Binder design against the Tsukamurella DUF3060 domain-containing protein

The target is the DUF3060 domain-containing protein from Tsukamurella.

Target sequence: MRTRALIALTTATLAAGSLAVAPVASAEVTIVGSDTTRTLSCNNDDLVVAGSDNALVLTSNCKRVRISGSDNTITLRDAGRLEIVGSGNAVTLGATPAVEISGSDNSIRCASGGKAKVRTAGIGNAISC

Starting minibinder sequence: SEERRQWRELERRFEEFLERKRSSLSPELLRRFFRVFRLFREKLPPEEARRSLDVMIEIGDRL

This is the structural model for those sequences.
Amino acid sequence: MRTRALIALTTATLAAGSLAVAPVASAEVTIVGSDTTRTLSCNNDDLVVAGSDNALVLTSNCKRVRISGSDNTITLRDAGRLEIVGSGNAVTLGATPAVEISGSDNSIRCASGGKAKVRTAGIGNAISC
Amino acid sequence: SEERRQWRELERRFEEFLERKRSSLSPELLRRFFRVFRLFREKLPPEEARRSLDVMIEIGDRL
Repeated sequence: MRTRALIALTTATLAAGSLAVAPVASAEVTIVGSDTTRTLSCNNDDLVVAGSDNALVLTSNCKRVRISGSDNTITLRDAGRLEIVGSGNAVTLGATPAVEISGSDNSIRCASGGKAKVRTAGIGNAISC
Repeated sequence: SEERRQWRELERRFEEFLERKRSSLSPELLRRFFRVFRLFREKLPPEEARRSLDVMIEIGDRL
């Protein structure tokens, strides 16, 4: 009884996704927590803020800034897009072409007002962009 | 000390900024800047607070 073993070329499917996402992890700056006071750079890339009562000042332009939480105070230069979900967040910045807000009592001030595409949902939001 | 001297300089710069902007910015926005600077004093070393103050003044002067 002799079985000829054909060498089956098994296509090893490499999970290319796990290697391809490393640059994304190093490019995005994430702040998770509460009561953090920080000066930092988003390195002209994305910023994610998740938490409450954080006070942040960004020393560079940012691409997409996403803020999720309550009572965060953020000062930054220019952003490619600003997204806020939550309550009582205060953002002061130079300029952004796009603002999206969902929540209550958020306050956004741009130095270059009136030029942003603005979408808002909720109550008591004040936007001057 | 050098740190105390650095803080006196930062406080002077911030007070001058507020005075310069007092008639052009809303009270709400002035209070926002004041609150943030107070947090700088409480929680940051002076070198980091200086970088933050530089950004805050840059943005405030554009408003």

All structures and effects on binding described here are computed predictions, not laboratory measurements.

1. The first variant makes the substitutions V55I and E58P in the binder's third helix. Val55 rests against the target's Val57, Thr59 and Arg77, and Glu58 forms a salt bridge with that same arginine. The variant ranks far lower than the starting design, which is kept, and has no reliable placement on the target. Proline removes the charge and probably distorts the helix, so the effect of the larger isoleucine cannot be read separately.

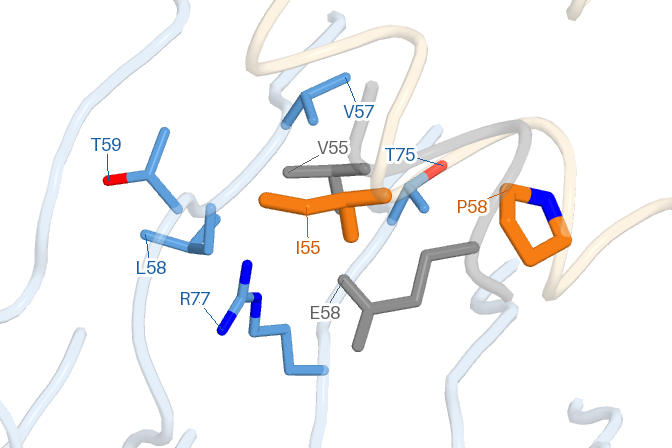
V55I and E58P, with old side chains in gray, new ones in orange, and target residues including Val57, Thr59 and Arg77 in blue. In every panel, a dashed line is a polar contact in that particular model; only those that persist from model to model count as bonds in the text.

2. R32I and R62S replace two binder arginines. Arg32, in the second helix, lies against the target's Thr73 and Ala90 and hydrogen bonds to Thr92, Ser107 and the Val91 backbone. Arg62 pairs with the target's Asp78 and touches Gly94. This variant ranks lower, and its position is uncertain. Isoleucine cannot make side-chain hydrogen bonds and serine cannot make a salt bridge, so either loss could be responsible.

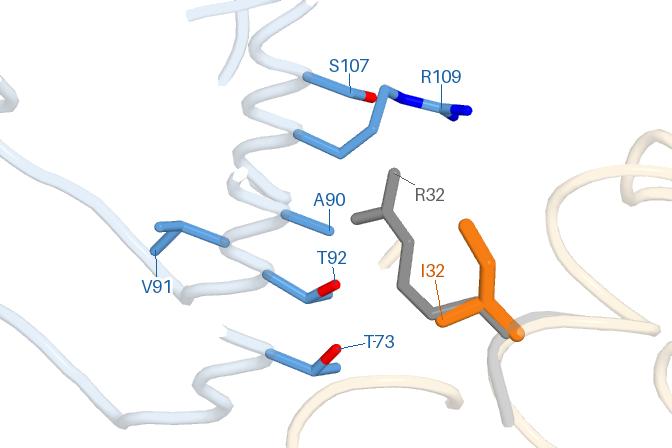
R32I overlaid on the earlier pose, near target Thr73, Val91, Thr92 and Ser107.

3. L44K and I59R put positive charges at hydrophobic positions. The binder's loop residue Leu44 touches target Thr37, while Ile59 sits against the target's Leu76, Arg77 and Leu93. The pair ranks far lower, with no dependable model of the complex. An arginine at 59 plausibly suits neither the two leucines nor the like charge of Arg77.

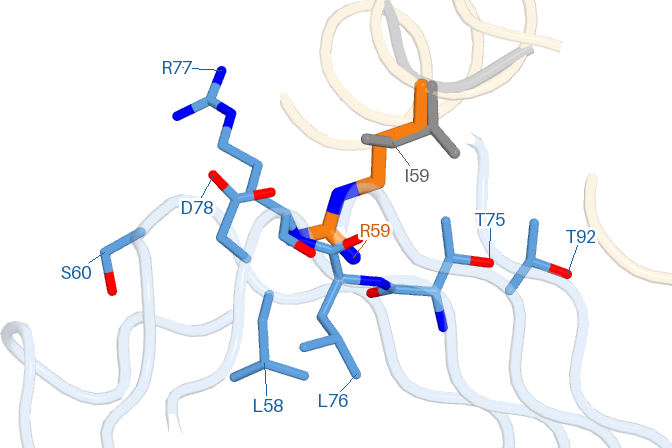
I59R overlaid on the earlier pose, near target Leu76, Arg77 and Asp78.

4. F40W enlarges the binder ring that lies on target Val57. It comes with E48F, which replaces a glutamate that contacts and hydrogen bonds to target Thr39. The result ranks far lower, and the binder cannot be placed with confidence. Both new side chains are bulky and may be hard to fit against the target's strands.

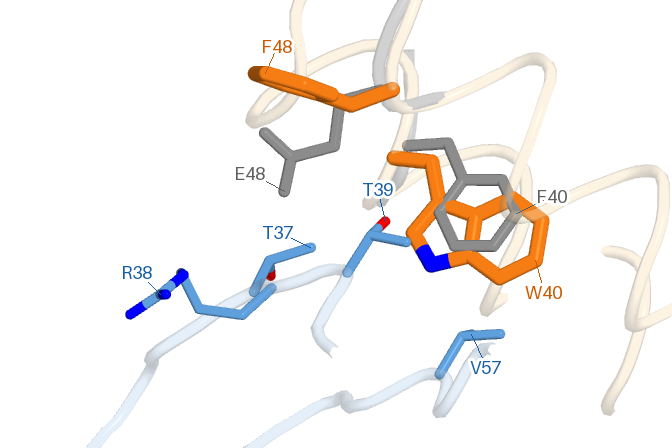
E48F and F40W overlaid on the earlier pose, near target Thr37, Thr39 and Val57.

5. L39K changes a binder leucine that only grazes the target's Thr37 and Ala55, and E48R reverses the charge beside target Thr39. Together they rank far lower and leave the binding mode unresolved. Arginine may be repelled by the target's nearby Arg38, and the leucine may matter more than its light contact suggests.

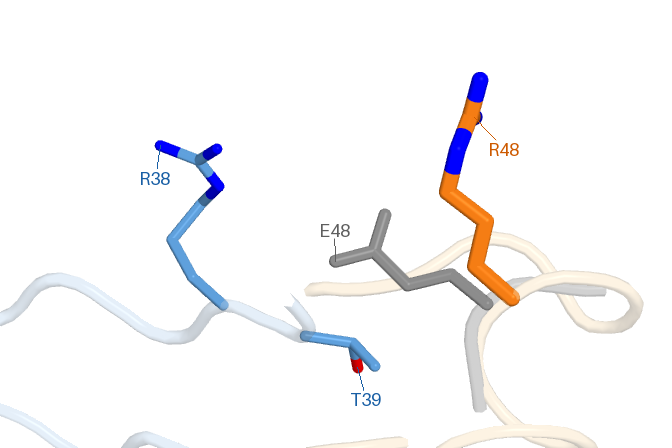
E48R overlaid on the earlier pose, near target Arg38 and Thr39.

6. L39R replaces the same peripheral leucine, while V55G removes the binder side chain that meets the target's Val57, Thr59 and Arg77. This combination ranks far lower. No trustworthy contacts emerge, but glycine would be expected to leave a gap in the interface and make the third helix less stable.

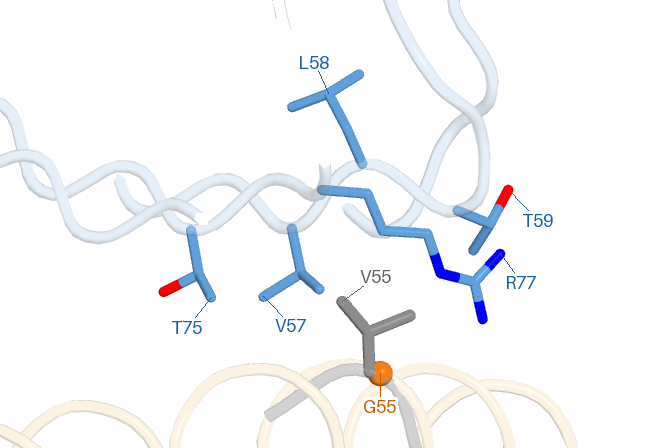
V55G overlaid on the earlier pose, near target Val57, Thr59 and Arg77.

7. R32E and V36Y alter neighboring turns of the binder's second helix. Both original residues touch target Thr73, and Arg32 also hydrogen bonds to the target's Val91, Thr92 and Ser107. The variant ranks far lower, without a clear docking position. Glutamate cannot donate the hydrogen bonds that arginine does, and tyrosine may be too large for the valine's space.

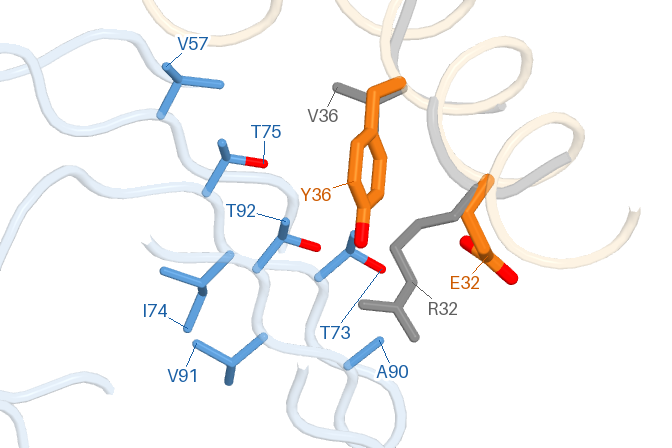
V36Y and R32E overlaid on the earlier pose, near target Thr73, Ala90 and Thr92.

8. V36D makes the binder's contact with target Thr73 acidic, and R62Q neutralizes the partner of target Asp78. These substitutions rank far lower, and the predicted arrangement is unreliable. Partly burying a carboxylate where valine sits is probably costly, and losing the salt bridge may add to that cost.

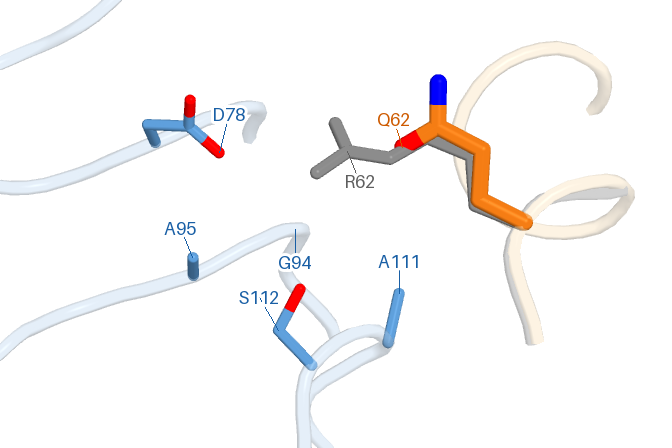
R62Q overlaid on the earlier pose, near target Asp78 and Gly94.

9. E28Y and L39A change binder residues at the margins of the site, where Glu28 brushes target Ser107 and Leu39 brushes target Thr37 and Ala55. The design ranks far lower and finds no convincing position. Such faint contacts do not explain so large a drop.

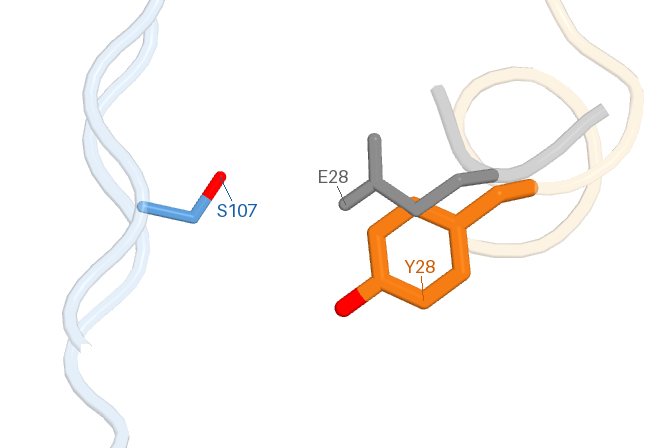
E28Y overlaid on the earlier pose, near target Ser107.

10. R32Q shortens and neutralizes the binder side chain that reaches the target's Val91, Thr92 and Ser107. K43E replaces a lysine that lies on target Thr37 and hydrogen bonds to the backbone of target Asp35. The variant ranks far lower, with its placement in doubt. Glutamine probably cannot span the arginine's partners, and glutamate would bring a negative charge close to Asp35.

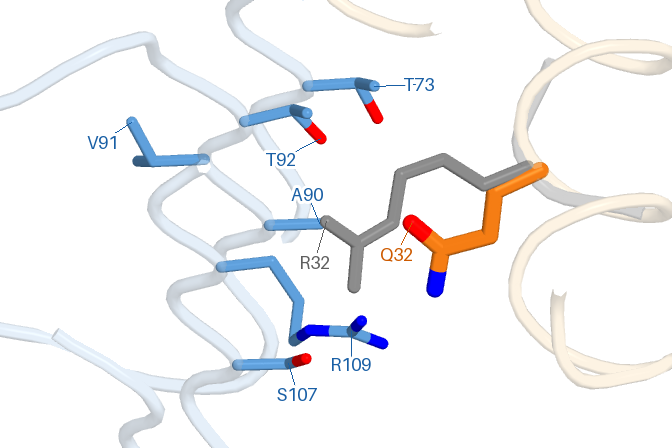
R32Q overlaid on the earlier pose, near target Val91, Thr92 and Ser107.

11. E48R and S52A both replace binder residues that hydrogen bond to target Thr39, and Ser52 also touches target Val57. This pair ranks far lower and yields no reliable interface. E48R is shared with variant 5, which casts suspicion on a positive charge near target Arg38, although neither variant isolates it.

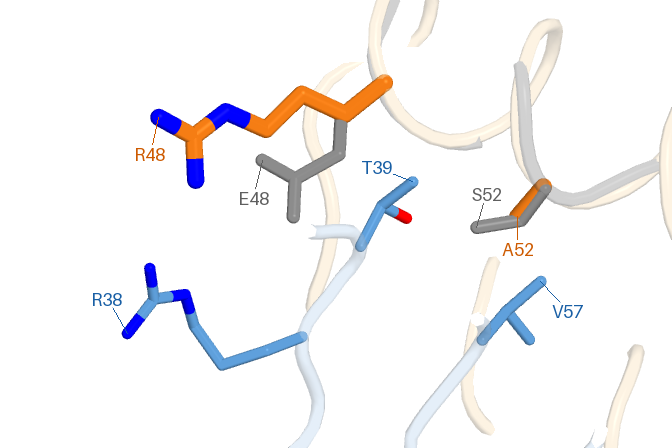
E48R and S52A overlaid on the earlier pose, near target Arg38, Thr39 and Val57.

12. E58D shortens the binder's salt-bridge partner for target Arg77, and I59H changes the residue lying on the target's Leu76, Arg77 and Leu93. The variant ranks far lower, so the starting design remains the best design so far. The new contacts are uncertain. Aspartate may reach the arginine less easily, and a polar histidine ring is probably a poor match for the leucines.

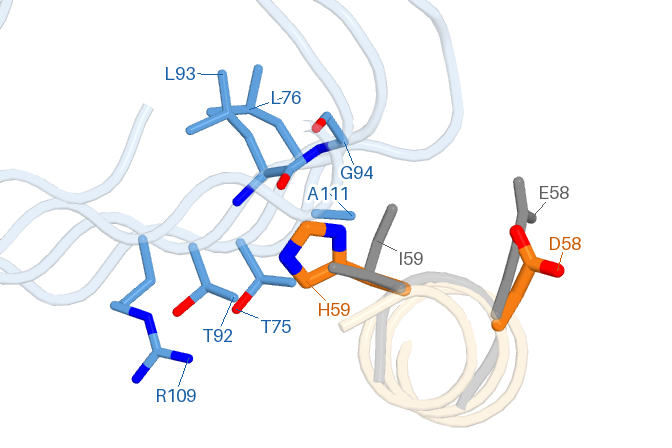
I59H and E58D overlaid on the earlier pose, near target Leu76, Thr92 and Leu93.

13. R51E reverses the charge of a binder residue that only skims the target's Thr39 and Thr59. S52A again removes the hydroxyl that bonds to target Thr39, beside Val57. This variant ranks higher, and both substitutions are carried forward. Ala52 sits against Thr39 and Val57, while Glu51 has only a glancing contact with Thr39. The serine's hydrogen bond is evidently dispensable here, which points further toward E48R in variant 11. Alanine may help by favoring the helix and meeting the target's methyl groups, but the gain could also come from Glu51.

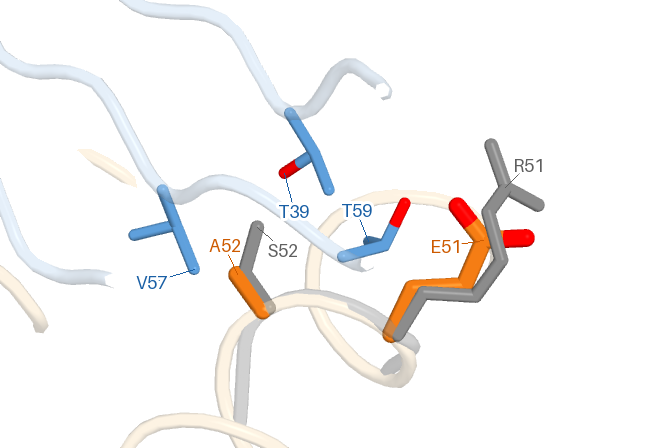
S52A and R51E with target Thr39, Val57 and Thr59.

14. P45M lies in the loop before the binder's third helix, and D54G lies within that helix. Neither original residue keeps up any contact with the target. The variant ranks far higher than the best design so far and takes its place. Met45 and Gly54 make no lasting target contact either, but the interface shifts elsewhere. Binder Glu51 now rests on target Thr39 and Thr59, binder Ile59 gains target Thr92, and the backbone of binder Glu48 loses its hydrogen bond to Thr39. Added backbone freedom may let the helix settle differently, though neither substitution can be credited alone.

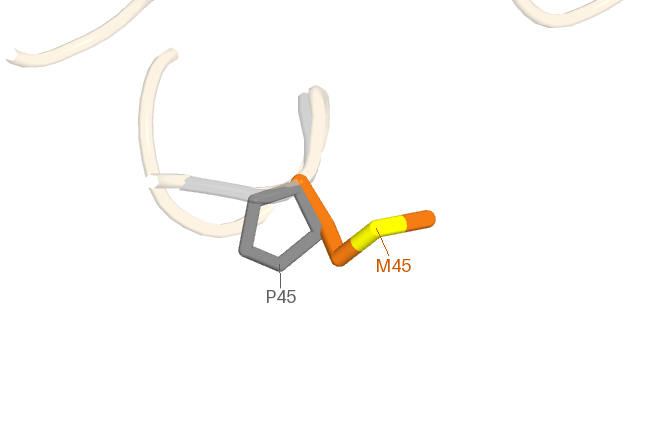
P45M, with no target residue close enough to be drawn.

15. R32E and R62K are made on this updated design. Binder Arg32 still hydrogen bonds to the target's Val91, Thr92 and Ser107, and Arg62 still pairs with target Asp78. The variant ranks far lower and cannot be docked with confidence. Because lysine preserves the charge at 62, the reversal at 32 is the likelier cause, in keeping with the other variants that replace Arg32.

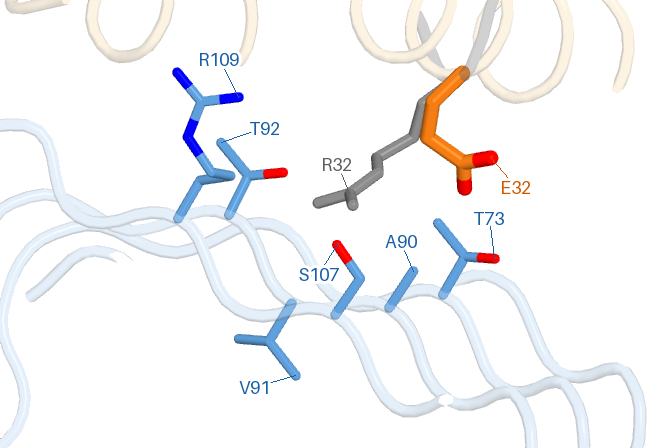
R32E overlaid on the earlier pose, near target Val91, Thr92 and Ser107.

16. K21R changes a residue in the binder's first helix that has no consistent target contact, and L39K replaces the leucine at the edge of target Thr37 and Ala55. Compared with the best design so far, the pair ranks far lower, and its placement is unclear. K21R is conservative, so the loss of a hydrophobic side chain at 39 seems the more probable cause.

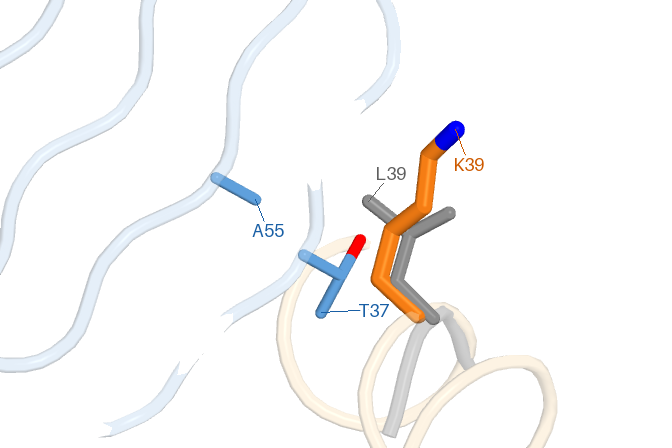
L39K overlaid on the earlier pose, near target Thr37 and Ala55.

17. L39K is now paired with E42R in the binder's second helix. Leu39 lightly touches target Thr37 and Ala55, and Glu42 has no regular partner on the target. The variant ranks far lower and is not kept. The binder adopts a different pose, in which Lys39 touches the target's Ser34 and Ser52 and forms salt bridges with its Asp35 and Asp53, while binder Arg42 makes no lasting contact. These acidic residues may draw the lysine, and the binder with it, away from a more favorable arrangement. New salt bridges do not by themselves mean stronger predicted binding.

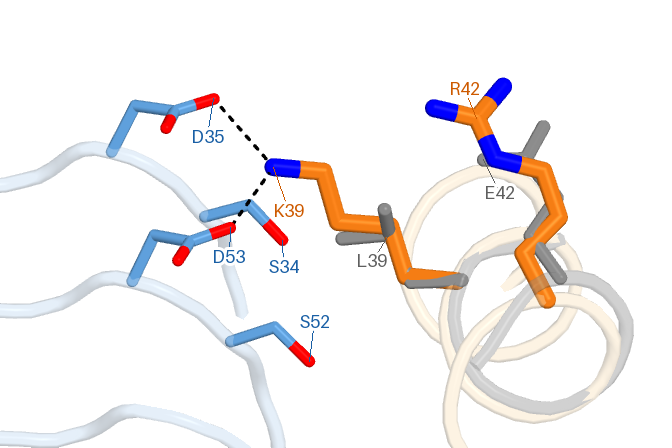
L39K and E42R with the old binder overlaid on the new pose, near target Ser34, Asp35, Ser52 and Asp53.

The best design overall is variant 14, which carries P45M, R51E, S52A and D54G. It ranks far higher than the starting design, and its interface is predicted with confidence.

Final sequence: SEERRQWRELERRFEEFLERKRSSLSPELLRRFFRVFRLFREKLMPEEAREALGVMIEIGDRL

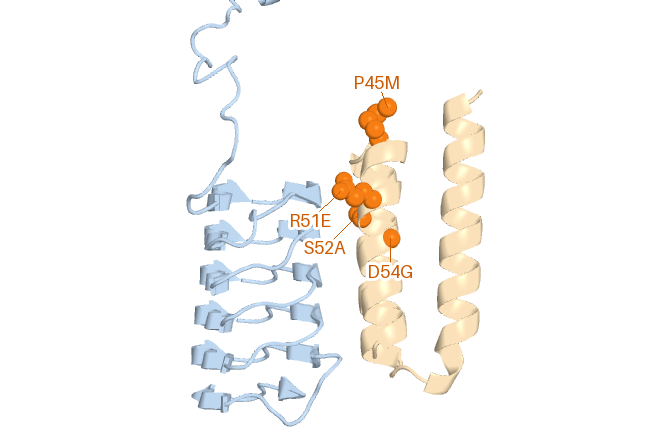
The whole final complex, with the target in pale blue, the binder in pale orange and the side chains that differ from the start as orange spheres.

The predictions favor a binder that lays two helices across the target's threonine-rich strands, with nonpolar side chains in the middle. Binder Phe40, Ala52 and Val55 gather around target Val57, and binder Ile59 covers target Leu76, Arg77, Thr92 and Leu93. The binder's Leu29, Phe33, Val36, Leu44 and Leu63 extend this surface to the target's Arg109, Thr92, Thr73, Thr37 and Ala111, respectively.

Around this center, the favored design uses long, charged side chains. Binder Arg32 hydrogen bonds to target Val91, Thr92 and Ser107, and binder Lys43 to the backbone of target Asp35. Binder Glu58 and Arg62 complement the target's adjacent Arg77 and Asp78. The gains come from leaving these residues in place and adjusting the third helix and the loop before it, with glutamate at 51 alongside alanine at 52, and methionine at 45 alongside glycine at 54.

Since substitutions always come in pairs, advice on any single binder position is an inference. The predictions disfavor variants that replace Arg32 or Leu39, put charged or polar residues at 36 or 59, enlarge Phe40, or place arginine or phenylalanine at 48. They also disfavor those with glycine at 55 or proline at 58, where the third helix faces the target.